# A nanobody against a GntR family regulator

Let's begin with an asparagine. It sits in a loop of our target, a GntR family transcriptional regulator from Actinomycetes, and our nanobody's CDR3 gathers around it. Every structure and every shift in binding you will meet is computed, with none measured.

Here is the target: MFVLIDPTTVTPVFTQIAESIATQIATGTVATGSRLPAAKELADSLGVNVHTVLRAYQELRDDGQVELRRGRGAVVLGVPTAEGVRVAVAQAAAEAKAAGIPIGTLLALIRKEYES

And the starting nanobody: QVQLQESGGGSVQAGGSLKLSCAASGRSLSKSTMGWFRQAPGQDREFVATIYGGGSTYYADSVKGRFTISRDNAKNTGYLQMNSLKPEDTAVYYCAALIAGEGEDGEDRWYWGQGTQVTVSS

In silico complex, binder last:
Amino acid sequence: MFVLIDPTTVTPVFTQIAESIATQIATGTVATGSRLPAAKELADSLGVNVHTVLRAYQELRDDGQVELRRGRGAVVLGVPTAEGVRVAVAQAAAEAKAAGIPIGTLLALIRKEYES
Amino acid sequence: QVQLQESGGGSVQAGGSLKLSCAASGRSLSKSTMGWFRQAPGQDREFVATIYGGGSTYYADSVKGRFTISRDNAKNTGYLQMNSLKPEDTAVYYCAALIAGEGEDGEDRWYWGQGTQVTVSS
């Protein structure tokens, strides 16, 4: 599992960690039923505060993507049942690319639609 | 406080090599993530390479195979070996380090060096 942290953005580090893991769960790179690294282990590998990783794991739990089990760490639950969403996202991405719409614009449109 | 100082920049002909150094003071960076970034005139600062706290490395596609990031924890110094330099590599190179926060509320924080100029002439 690879986590990218970007110093040039204003996004908090714990949010970047959570988003990176969530993306890998959504794409299947991190499998349902697998266990994420212990928070201490991931924090050491990334050079961050262990509480930064714990906050990221709590965010994933709050979003329903992992279960936090005492003594066993974070277990991947997957994305909510969302085949229709996955298909729609694939179509939106294809159409945005064809129209030359930048990814940032696409994400803004999705955010606005989701929050309406 | 952490202070980062880059050195080793200069002018070189295409195909040449340079080795940049990033000396840290104020705090040991032995378990910290360190990275190199560069900025050409009129462009945004771009990622070059990272060495993570655990030792894994990651490179931008444009430099992969030509640049090598490393560090010497005993000297509290990071390095960027740049081989097969191209005019497109001309930029100010910055090092950055991610310092882990302490305790339950400690915030992880990036520190930047002042930059060193690399000029590659054709």

Numbering runs sequentially along each chain, with no antibody scheme. That asparagine is target N49, flanked by V48 and, in a helix, H51 and T52. Nearby, target S45 and L46 meet CDR1 and CDR2, while the N-terminal stretch from F2 to P7 lies against CDR2, CDR3 and framework.

All substitutions are in the binder. We compare each candidate with the template, meaning the best design so far.

## G101->S, G103->K and E104->L

For this variant, predicted affinity relative to the template falls sharply. In CDR3, G101 and G103 make backbone hydrogen bonds to target N49, and E104 rests against target H51. The candidate has no reliable pose. The loop may need glycine's freedom to bend, but we cannot separate the substitutions.

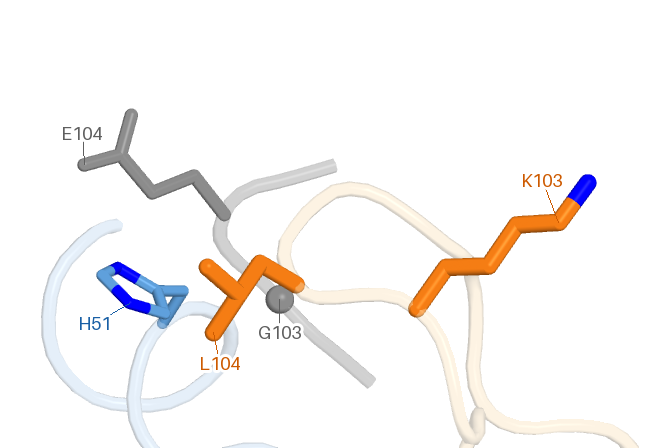
G103->K and E104->L near target H51, overlaid on the template's pose, with old side chains gray, new ones orange and target residues blue. Each close-up shows one of several predicted models, with close polar atoms joined by dashes; the text follows the consensus of the predictions, so the two can differ.

## K31->L and D108->Y

The computed verdict on this pair is greatly reduced binding. K31, in CDR1, only grazes target D44 and G47. D108, in CDR3, does more, lying against target V48 and hydrogen bonding to target T52 and the N49 backbone. No convincing placement emerges. A bulky tyrosine is my suspect, though it is not tested alone.

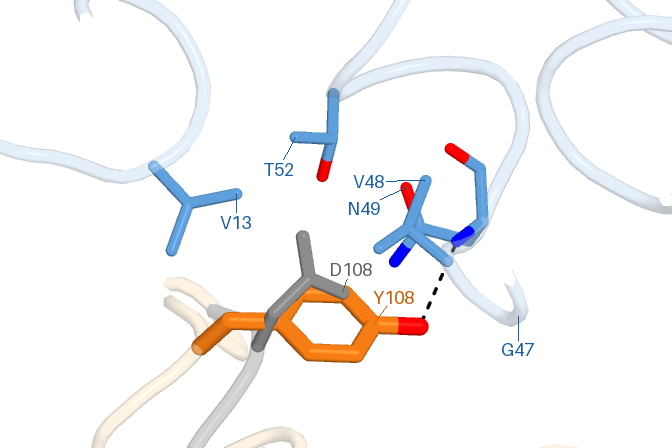
D108->Y with target V48, N49 and T52.

## Y52->L, S56->G and I99->V

This variant should bind more tightly than the template. In CDR2, Y52 touches target F2 and L46 and hydrogen bonds to the target V3 backbone; leucine keeps only the F2 contact. Position 56 in CDR2 and position 99 in CDR3 have no lasting target contact, before or after. The contacts don't explain the gain, and all three substitutions go forward together.

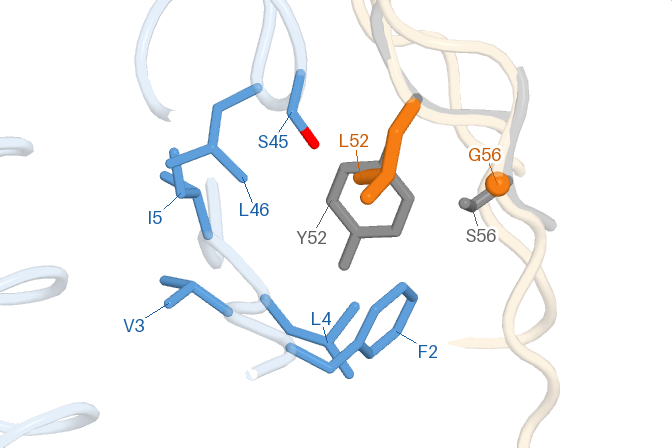
Y52->L and S56->G with target F2, V3 and L46.

## A100->H and E102->Y

For this CDR3 pair, predicted binding heads steeply downward. A100 nestles against target V48, while E102 just brushes target N49. With both enlarged to rings, the model cannot place the binder with confidence. Crowding is plausible, but either ring could be responsible.

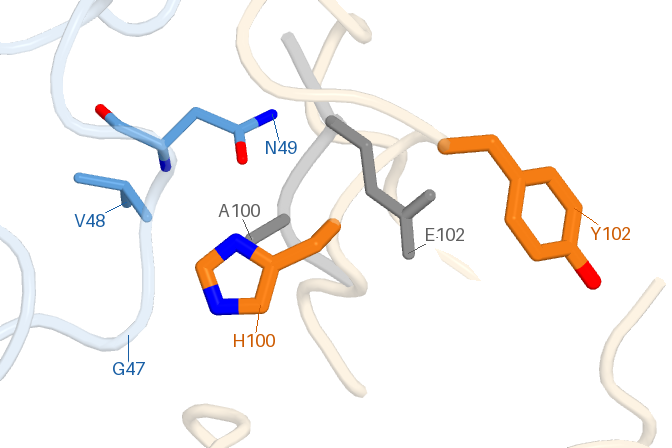
A100->H and E102->Y with target G47, V48 and N49.

## M34->I and T50->M

In silico, this variant's affinity improves over the template's. Position 34, in CDR1, makes no consistent target contact either way. In CDR2, T50 leans on target L4, whereas methionine only skims target L4 and I5. A greasy side chain suits those neighbors, but such light contact hardly explains the result. Both substitutions join the template.

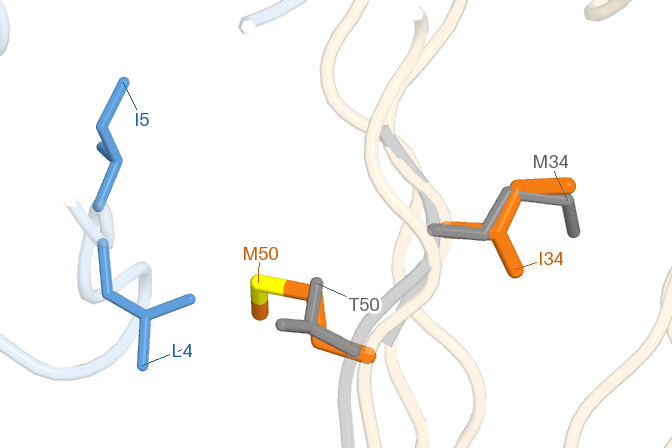
T50->M and M34->I with target L4 and I5.

## L98->R

For the L98->R variant, predicted affinity drops far below the template's. This CDR3 leucine sits against target I5 and V48, both hydrophobic. With arginine, there is no trustworthy pose. I infer that a long, charged side chain fits poorly in a spot that suits leucine's size and oily surface.

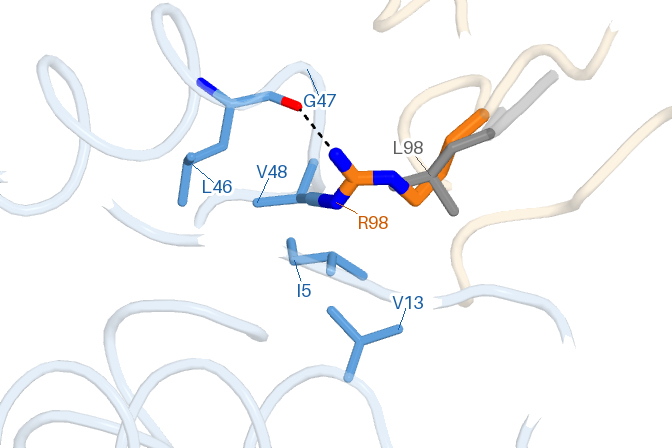
L98->R with target I5 and V48.

## D108->V

The modelled verdict on D108->V is much weaker binding. Now we see this CDR3 position changed alone, and the pose becomes uncertain. Valine could in principle touch target V48, but its side chain cannot hydrogen bond to target N49 or T52. Aspartate's compact polar group probably helps anchor the loop.

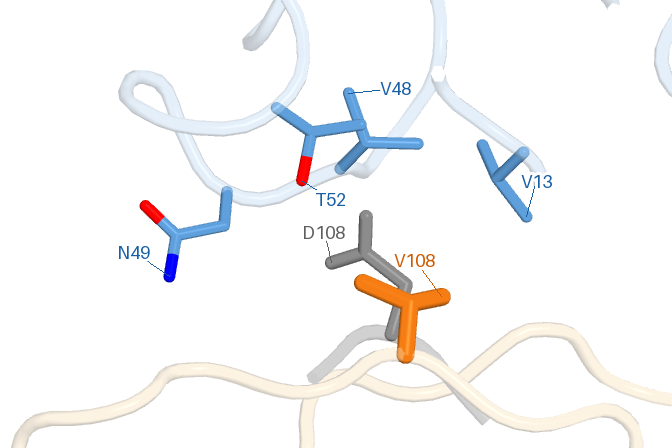
D108->V with target V48, N49 and T52, overlaid on the template's pose.

## G53->A

The G53->A variant should bind the target more tightly than the template. Glycine and alanine at this CDR2 position make the same backbone-to-backbone hydrogen bond with target S45, so no new contact accounts for the gain. Perhaps the methyl group steadies the loop while taking little room. The template now carries A53.

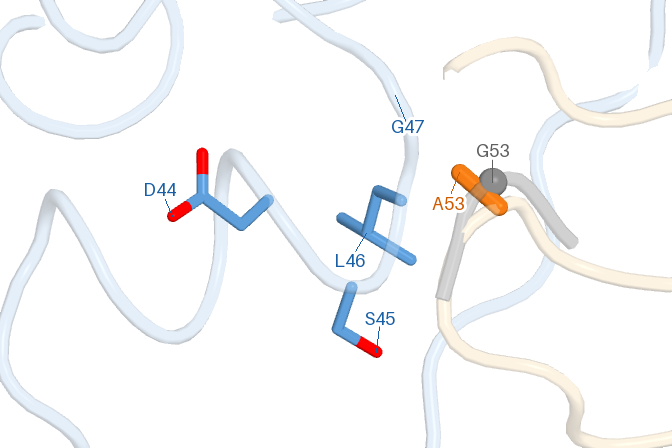
G53->A with target D44, S45, L46 and G47.

## A100->N

With A100->N, the direction of predicted binding is downward. Asparagine keeps this CDR3 position's contact with target V48 and also reaches target N49. Notice that touching more does not guarantee a better outcome. A larger, polar group probably suits the space beside that valine less well than a methyl does.

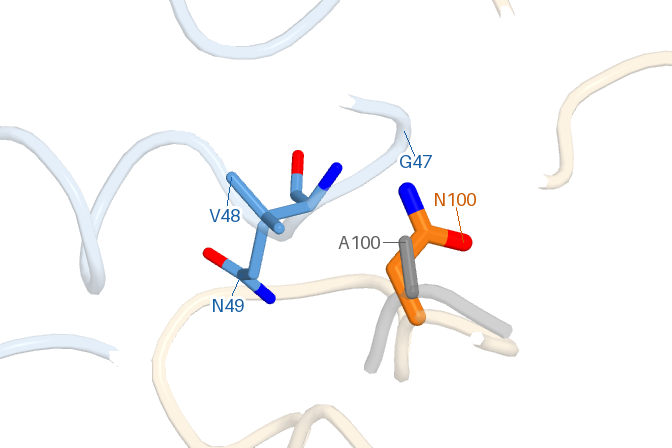
A100->N with target V48 and N49.

## E102->N and D108->L

In silico, this variant's affinity declines heavily relative to the template. In CDR3, we replace E102's glancing contact with target N49 and D108's hydrogen bonds to target N49 and T52, and no dependable pose remains. Leucine, like valine, has no polar group to offer, which could be enough, although E102->N may contribute.

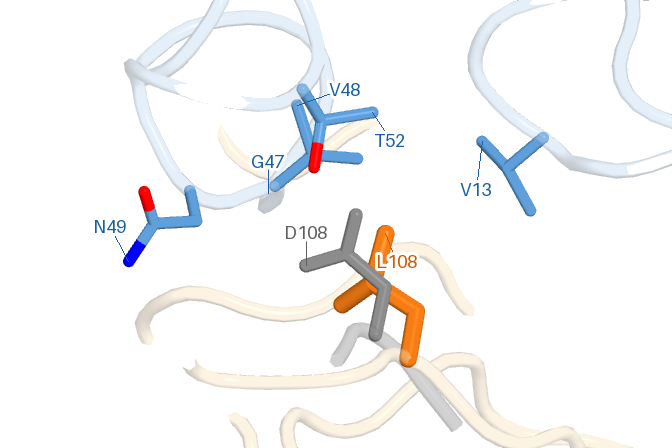
D108->L with target V48, N49 and T52.

## L98->Y

For the L98->Y variant, computed affinity falls a long way. In the current template, this CDR3 leucine contacts target V48. Tyrosine also reaches target I5 and V13, and binder L52 picks up target L46. But binder G101 and G106 lose their backbone hydrogen bonds to target N49, and binder D108 loses its packing against target V48. The ring seems to gain its contacts by displacing the rest of CDR3.

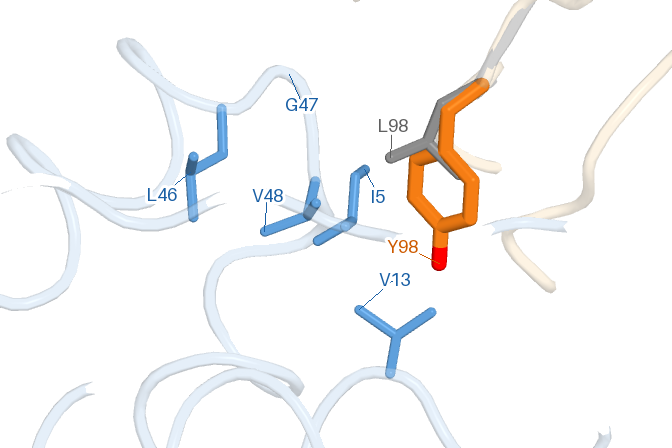
L98->Y with target I5, V13 and V48.

## L98->G, G103->Y and E104->L

The predicted verdict on this trio is severely reduced binding. Within CDR3, L98 meets target V48, the G103 backbone bonds to target N49, and E104 meets target H51. The candidate's placement is too uncertain to read. Stripping away the leucine side chain, stiffening the loop or removing the charge could each be to blame.

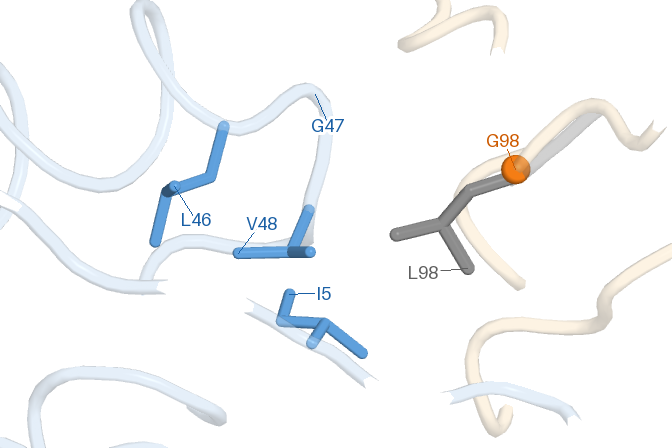
L98->G with target I5 and V48.

## E102->R

The E102->R variant should bind about as well as the template. Glutamate and arginine alike make only passing contact with target N49. Since reversing the charge matters so little, this CDR3 side chain probably faces mostly solvent. We keep E102.

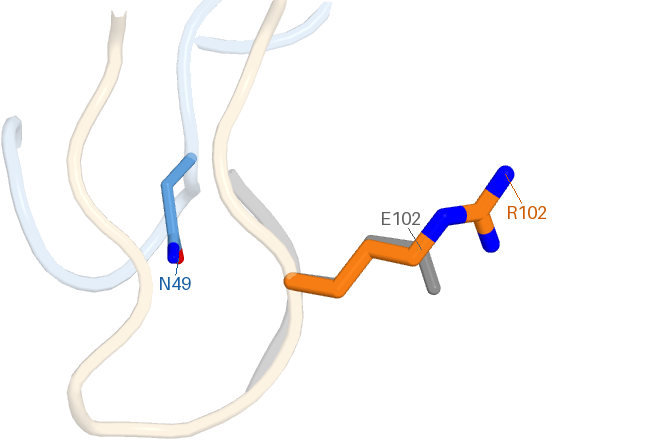
E102->R with target N49.

## A53->F and E104->N

For these two together, the modelled direction of binding is strongly downward. In CDR2, phenylalanine presses against target D44 and G47, but the backbone hydrogen bond to target S45 disappears. In CDR3, N104 keeps the contact with target H51 and adds a hydrogen bond to it, while binder framework F47 gains target L4. The ring may push CDR2 out of position, though neither substitution is isolated.

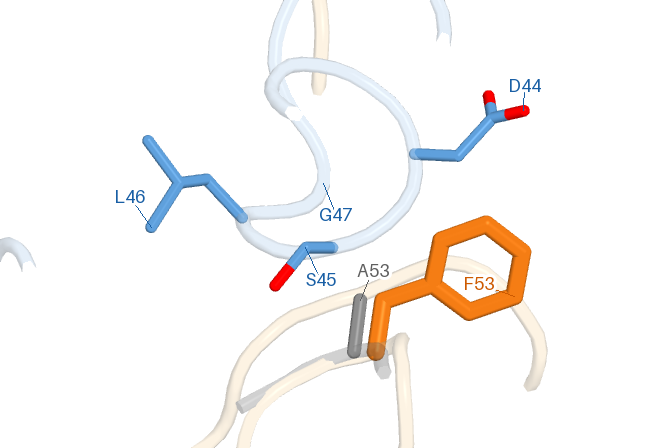
A53->F with target D44, S45 and G47.

## G106->S and D108->N

In silico, this variant's affinity sinks far below the template's. In CDR3, N108 preserves aspartate's contacts with target V48, N49 and T52. S106, however, loses glycine's backbone hydrogen bond to target N49 and merely grazes target N49, H51 and T52. Binder G103 also lets go of N49, and binder E104 of H51, although binder L52 gains target L46. That suggests a reshaped loop, but the lost charge at 108 may matter too.

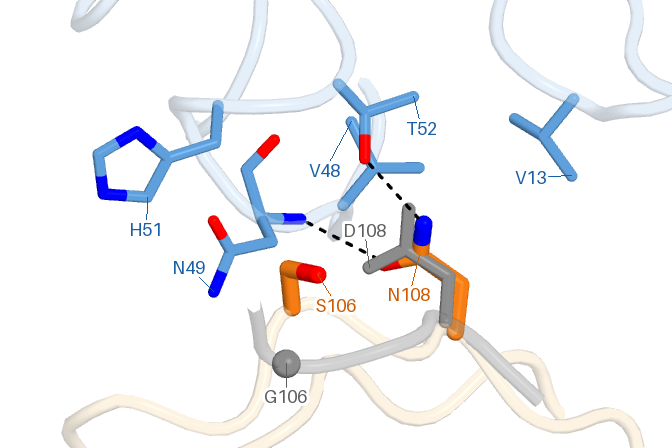
D108->N and G106->S with target V48, N49, H51 and T52.

## A53->Q, E102->R and G103->T

For this variant, predicted affinity is again much lower than the template's. In CDR2, Q53 retains the backbone bond to target S45. In CDR3, R102 still brushes target N49, but T103 loses glycine's hydrogen bond to it, and binder G106 loses its own. Binder F47 and M50 settle against target L4 as binder Y58 leaves it, and binder L52 gains target L46. Because E102->R is neutral alone, suspicion falls on the other two substitutions.

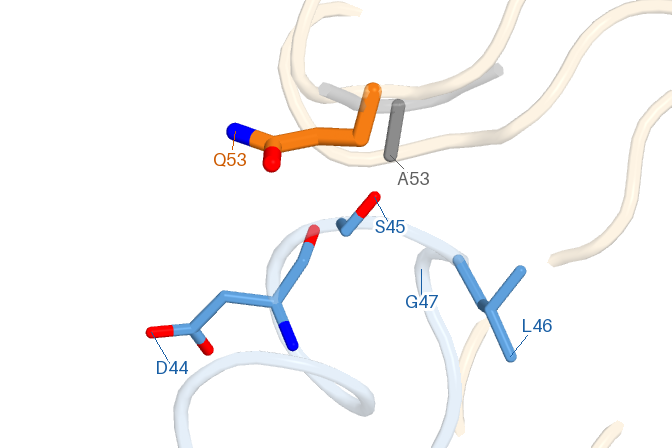
A53->Q with target D44, S45, L46 and G47.

## What this target wants

Our best design carries M34->I, T50->M, Y52->L, G53->A, S56->G and I99->V. It is predicted to bind far better than the starting nanobody, with a confidently modelled interface.

Its sequence is: QVQLQESGGGSVQAGGSLKLSCAASGRSLSKSTIGWFRQAPGQDREFVAMILAGGGTYYADSVKGRFTISRDNAKNTGYLQMNSLKPEDTAVYYCAALVAGEGEDGEDRWYWGQGTQVTVSS

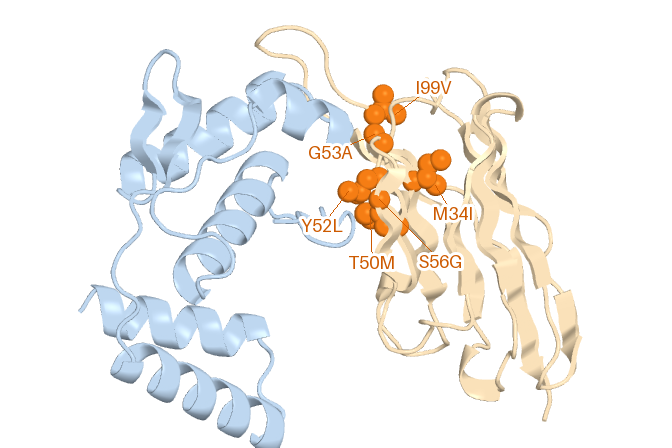
The whole final complex, with the target pale blue, the binder pale orange and side chains that differ from the start as orange spheres.

The predictions favor preserving CDR3's hold on target N49. Binder G101, G103 and G106 reach it through their backbones, and every candidate replacing one fares far worse, though always with other substitutions. Position 108 appears to need aspartate's compact, charged group for target N49 and T52. Beside target V48, the preference is for leucine at binder 98 and a small alanine at 100. Binder E104 rests on target H51, while position 102 tolerates a charge reversal.

In CDR2, the predictions favor alanine at 53, which joins binder G54 in backbone bonding to target S45; nearby, binder T33 bonds to the target L46 backbone. The target's N-terminal stretch is covered largely by aromatics, none tested by substitution: binder Y58 on target F2 and L4, binder W110 on target I5 and P7, and binder F37 and W112 on target P7 and T8, with binder R45 also on T8.

The predictions argue against charge or extra bulk at binder 98, hydrophobic replacements at 108, and larger side chains at 100 and probably 53. They favor modest changes around this core, and no added contact that costs CDR3 its hydrogen bonds to target N49.